The target is a cupin domain-containing protein from Nannocystis, or possibly one domain of it. The site is a largely hydrophobic stretch of β-strands and neighbouring loops.

Target sequence: MKIGHGPPSQRQDLFGGHGEVLVWDLLAGQSAPPFTSVLSCVLAAGGHVGRHVQQRDSEIVIGLTGCGEAIVDGRVLPFGPGSVVFLPFRSSLELRNERTDAPLRYLIVKATPAGESSATG

The starting design, a 67-residue minibinder: DFSEEELRSFDLLFEIIQEYLRENGFFPDARFTRAEFRALFSLRFGNPSVAFVFDPNNGLRPVVLFQ

Modelled complex:
């Protein structure tokens, strides 16, 4: 199975946003602690991933193509190729595709919060 | 500090992501290094001081994004 080339999962109006989000799971069931997900994502032209809070994992969002905005804890950041957005556990994310004529492509890597394993003291 | 299992996991994810980027033509002239990748996830673990521990090669890193 080619990574990122099989059938995606489809999401619509994710987290109260609008538009289609296509998701490929690049980890594909492999065990890689502390990582829980490696996702390739496509947010449709004009699309919007609504505001949501990281309730289980930290994540990193990496821009691949397109042009948009990431709103992290209410701060608006430009988001495009090479952008790296770190979302600590409990931070919020909202993602907007600025283009009406092109998708926004990005990666998501999720992992368990490190503080729990190192904070056993 | 990462266990041997965690280090192997970083290598696996790095290979997955690097191959995905290469195969799909994203950033053809640029690559994340393994060190940069690990530093990103040091920040993820809730210990920002680890990510700032005196490596000028990491100065363009997500530590700027965290702040």
């Amino acid at each position: 199975m080619k990574i990122g080339h099989g059938p995606p999962s489809q999401r619509q109006d994710l987290f109260g946003g609008h538009g289609e989000v296509l998701v490929w799971d690049l980890l594909a069931g492999q065990s890689a602690p502390p990582f829980t997900s490696v996702l390739s994502c496509v947010l449709a032209a004009g699309g919007h991933v609504g505001r949501h809070v990281q309730q289980r994992d930290s994540e990193i969002v990496i821009g691949l193509t397109g042009c948009g905005e990431a709103i992290v804890d209410g701060r608006v950041l430009p988001f495009g190729p090479g952008s790296v957005v770190f979302l600590p556990f409990r931070s919020s994310l909202e993602l907007r595709n600025e283009r009406t004529d092109a998708p926004l492509r990005y990666l998501i890597v999720k992992a368990t919060p490190a503080g729990e394993s190192s904070a056993t003291g | 500090d990462f266990s041997e299992e965690e280090l192997r996991s970083f290598d696996l994810l790095f290979e997955i992501i690097q191959e995905y980027l290469r195969e799909n033509g994203f950033f053809p002239d640029a690559r994340f290094t393994r060190a940069e990748f690990r530093a990103l996830f040091s920040l993820r673990f809730g210990n920002p001081s680890v990510a700032f521990v005196f490596d000028p090669n990491n100065g363009l890193r997500p530590v700027v994004l965290f702040q």

At the outset, the binder's first helix lay against target L26, P33, F35 and V38, with its Y20 hydrogen-bonded to target S40. The following loop reached target L64, and the second helix covered target I60, V84 and F86. All structures and effects on binding described here were computed, and none was measured. Each variant was made from the best design so far, the reference, and compared with it.

F32Y/L43E, in a loop and the second helix respectively, scored level with the reference and was not kept. Position 32 made no lasting contact with either ring. L43 had only grazed target F86, so the glutamate had little to lose.

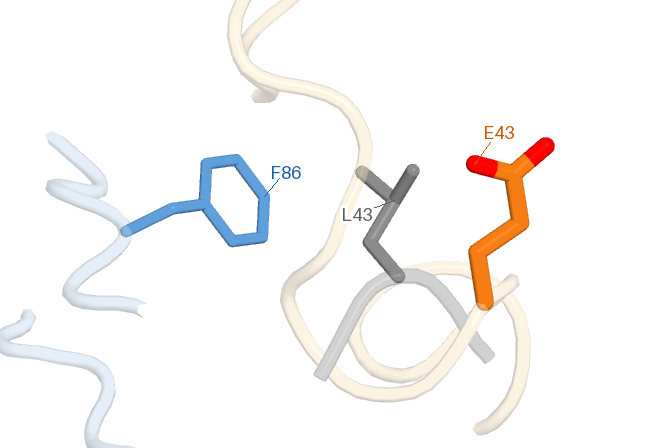
L43E beside target F86, with the old side chain gray, the new one orange and target residues blue. Dashes in these pictures mark polar contacts in a single prediction; the text counts only contacts that most of the models share.

V64E, in the binder's second strand, made no appreciable difference and was set aside. Neither side chain engaged the target, which probably let the charge be tolerated.

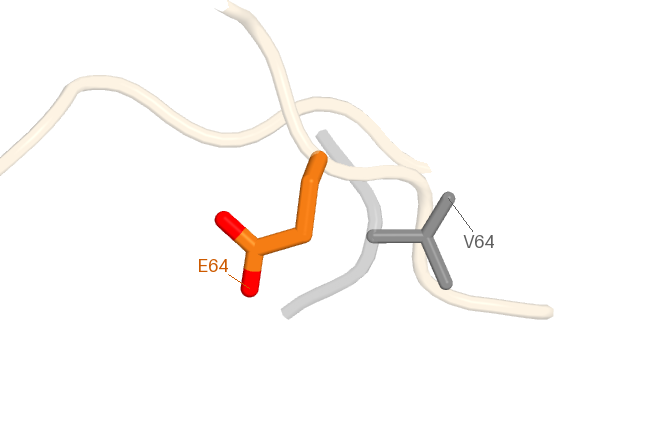
V64E, with no target residue near enough to be drawn.

With F45Y, just past the second helix, the modelled interface was no better or worse, and the reference stayed. Both rings rested on target A114, and the added hydroxyl found no new partner.

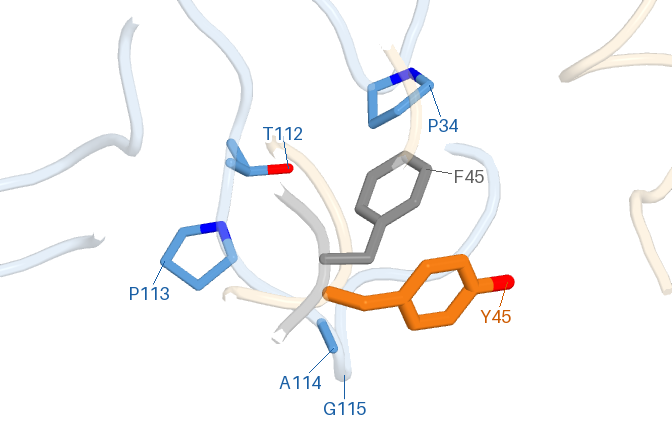
F45Y with target P34 and the loop from T112 to G115.

L13R, in the first helix, gave a far poorer predicted binder. The leucine had nestled against target F35 and V38, whereas the arginine variant could not be placed reliably on the target at all. A long, charged side chain is presumably too costly to bury on that nonpolar patch.

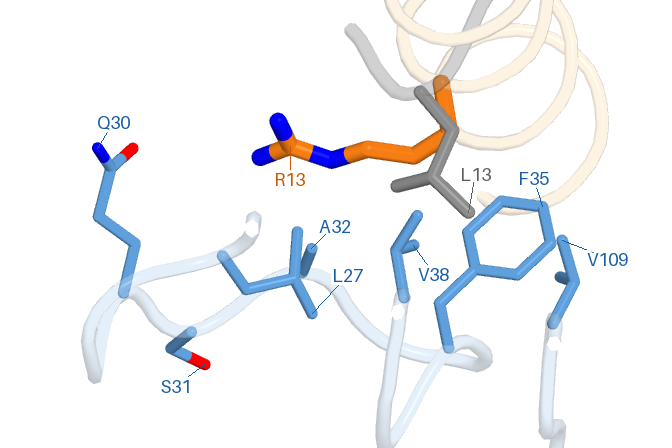
L13R among target L27, A32, F35, V38 and V109.

The predicted effect of T33S/L65V, in a loop and the second strand, was neutral, and neither was kept. Binder position 33 stayed clear of the target. V65 met target F86 more fully than the leucine had, but binder R44 left that ring, so the changes may have cancelled.

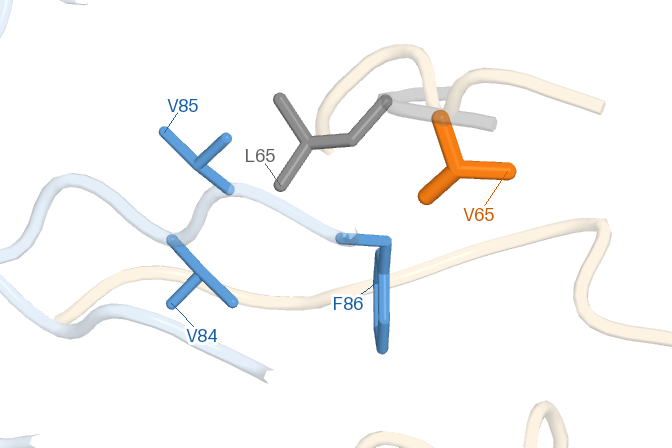
L65V next to target V84, V85 and F86.

S9G/F27A/F32L, spanning the first helix and the loop after it, scored below the reference. S9 had sat against target A32 and F35 and hydrogen-bonded to the backbone of P33, all of which glycine merely brushed. A27 gave up the phenylalanine's contacts with target L64, P81 and G82, while position 32 remained uninvolved. Either loss could have mattered, as could glycine's tendency to weaken a helix.

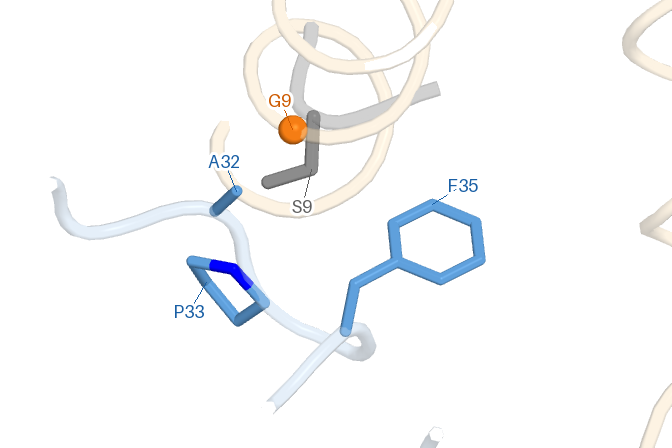
S9G with target A32, P33 and F35.

The modelled interface improved with the loop replacements A30V/F45Y, and this variant became the reference. V30 reached target L64, which alanine had not, while binder F27 withdrew from target L64, P81 and G82. Y45 still lay on target A114. Since F45Y alone had been neutral, the larger hydrophobic side chain at 30 was the likelier cause.

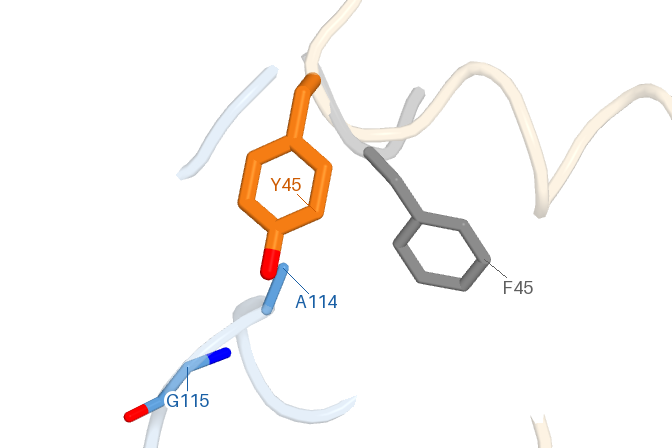
F45Y near target A114 and G115, with the old binder superimposed on the new pose.

F41E, in the second helix, was less likely to bind, by the model. The ring had lain against target F35, I60 and V109. Glutamate held none of these and the binder shifted, as might be expected when a carboxylate is offered to a hydrophobic surface.

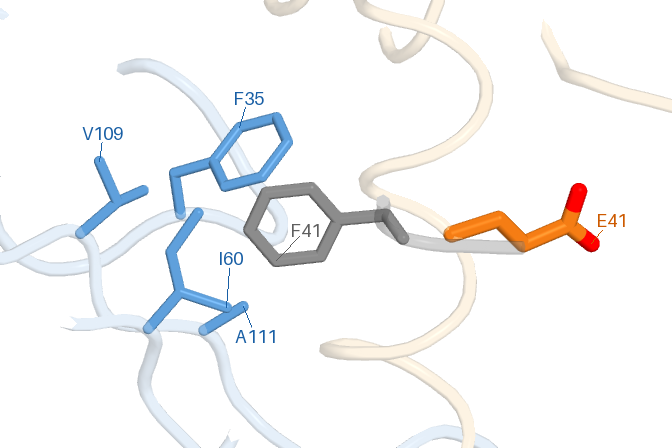
F41E with target F35, I60, V109 and A111.

For N24D, at the end of the first helix, the predicted effect was negative. The asparagine had lightly touched target I3, and the aspartate formed a salt bridge with target R105. The contacts do not explain the decline, though an exposed ion pair may not repay the cost of desolvating it.

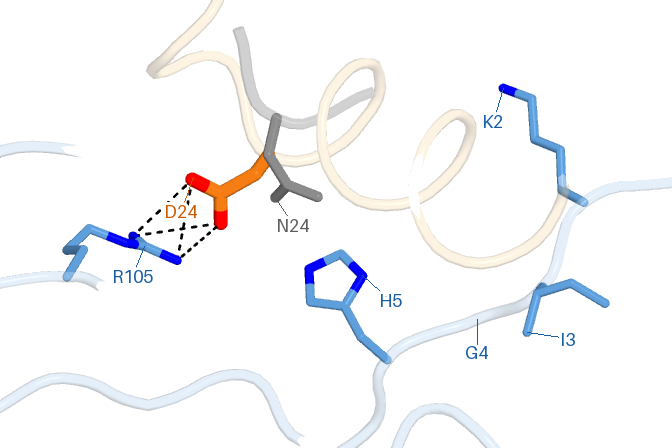
N24D with target R105 and the segment from K2 to H5.

The loop replacement F27A, now on its own, scored below the reference. Neither residue had a persistent target contact in this background, so the interface offers no direct explanation. The ring may have helped to shape the binder's own loop.

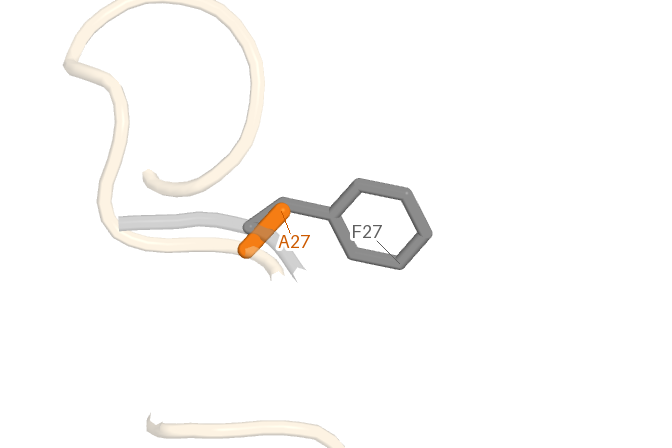
F27A, with no target residue within drawing range.

V53Q/F54L/L65V, in the binder's two strands, scored far above the reference and replaced it. V53 had only skimmed target G82, whereas Q53 hydrogen-bonded to the backbone of target P81. L54 preserved the phenylalanine's packing and main-chain hydrogen bond with target G82. V65 lost the leucine's contact with target L77, but binder F66 settled onto target V72 and L77, and binder V64 onto target R75. The glutamine's bond is an attractive explanation, although no variant separated it from the other replacements.

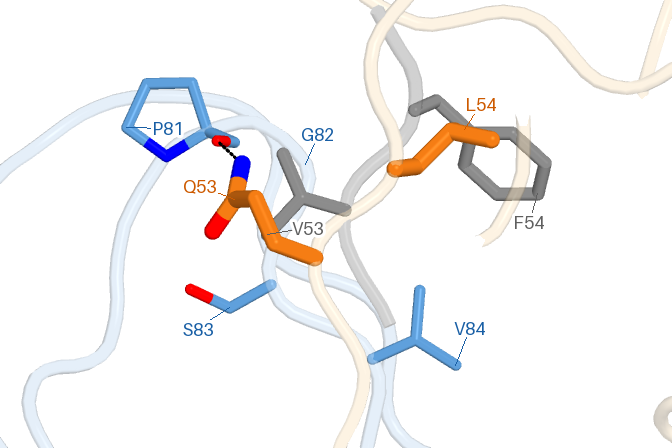
V53Q and F54L along target P81, G82, S83 and V84.

The modelled interface deteriorated sharply with F41L in the second helix. In this reference the ring touched target P34 and F35, and leucine retained only F35. Binder R44 also left target A114, and binder S49 lost its hydrogen bond to target D73. Taken with F41E, this suggested that the position needed a broad aromatic surface as well as hydrophobicity.

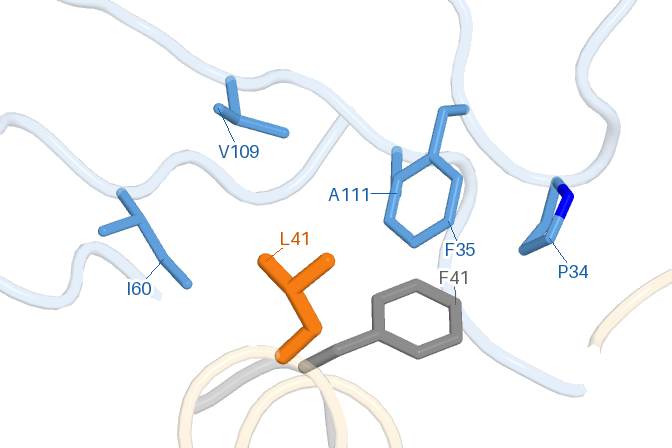
F41L with target P34, F35, I60, V109 and A111.

L13V, in the first helix, was a better predicted binder and was carried forward. Valine kept the contacts with target F35 and V38, and binder F37 now reached target F35 too, although binder F32 left target V84. The shorter side chain may have let the helices seat more closely. Together with L13R, it pointed to a snug, nonpolar site.

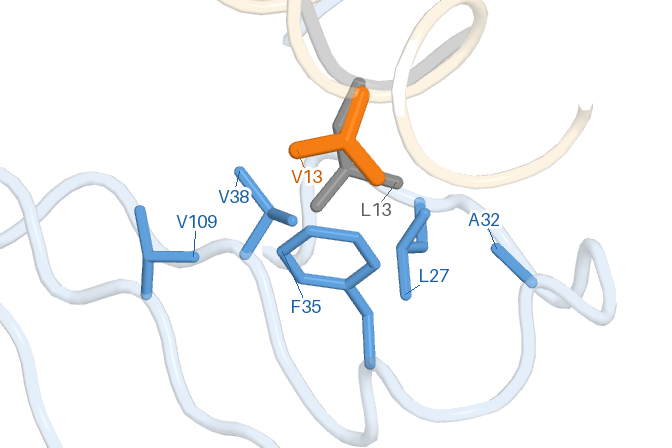
L13V among target L27, A32, F35, V38 and V109.

S49A, in the loop before the first strand, left the prediction essentially unchanged and was not adopted. Alanine gave up the hydrogen bond to target D73 and made only glancing contacts. That bond was apparently dispensable, or was offset by a new one from binder N24 to the backbone of target I3.

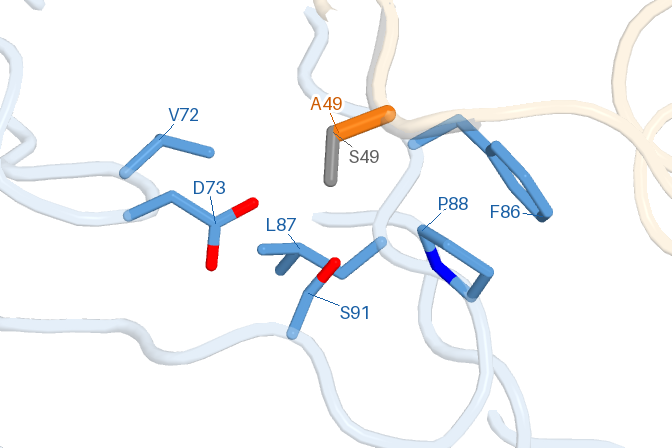
S49A with target V72, D73, F86, P88 and S91.

E6D/E19G/R44N, spread over both helices, was much less likely to bind, by the model. D6 packed more fully on target P34 than the glutamate had, but G19 lost the contact with target I3. R44 had stretched across target P34, F86 and A114 and hydrogen-bonded to the backbone of T112, whereas the short asparagine just reached F86. Losing that reach could have been costly, but so could a glycine within the helix, and the two cannot be separated.

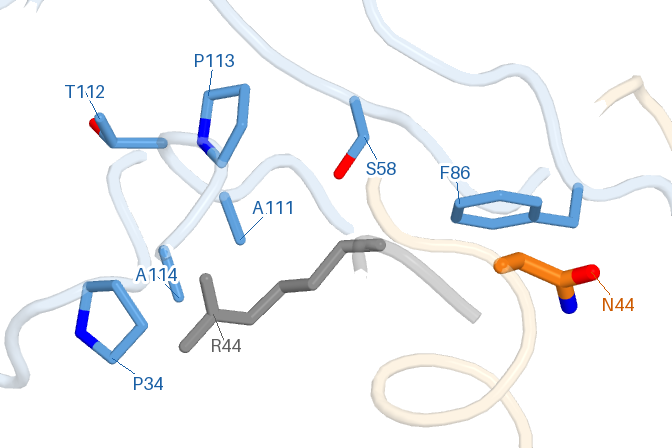
R44N with target P34, F86 and the stretch from A111 to A114.

L12H, in the first helix, had a strongly negative predicted effect. Leucine had been in loose contact with target M1, Q30 and A32, and histidine made a hydrogen bond to Q30. Meanwhile, binder S9 and Q53 lost hydrogen bonds to the backbones of target A32 and G82, respectively. The new bond may have come at the price of a poorer overall fit.

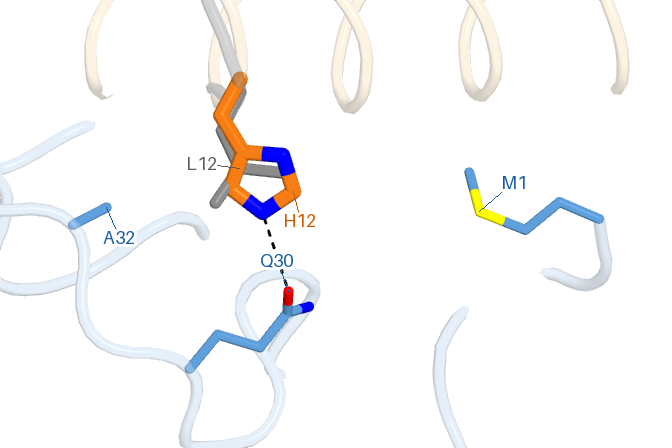
L12H with target M1, Q30 and A32.

The best design overall was the one reached with L13V. It carried L13V/A30V/F45Y/V53Q/F54L/L65V, scored far above the start and had a confidently predicted interface.

Final sequence: DFSEEELRSFDLVFEIIQEYLRENGFFPDVRFTRAEFRALFSLRYGNPSVAFQLDPNNGLRPVVVFQ

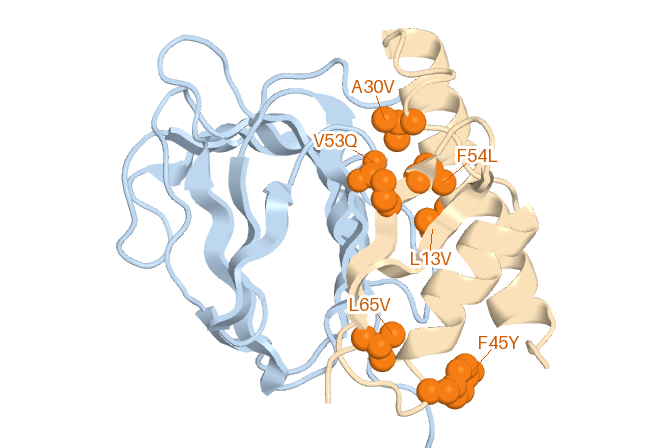
The final complex, with the target pale blue, the binder pale orange and side chains that differ from the start as orange spheres.

For this target, the predictions favored close hydrophobic packing around its F35 and V38, with a compact nonpolar residue at binder position 13 and phenylalanine at 41. They also favored valine at 30 against target L64 and, less certainly, a long arginine at 44 and glutamine at 53, both bonded to target backbone. Binder V50, F52 and L54 paired through their main chain with target F86, V84 and G82, extending the sheet. Binder S9 anchored the first helix to the backbone of target A32 and P33, but was changed only in combination. Binder Y20, bonded to target S40, and F26, L40 and F66 completed much of the interface without being tested.

The model disfavored charge at binder positions 13 and 41, a smaller side chain at 41 or 27, and both combinations that put glycine in the first helix. New polar contacts from D24 and H12 came with poorer predicted binding, so an added salt bridge or hydrogen bond was not in itself a reason to keep a replacement.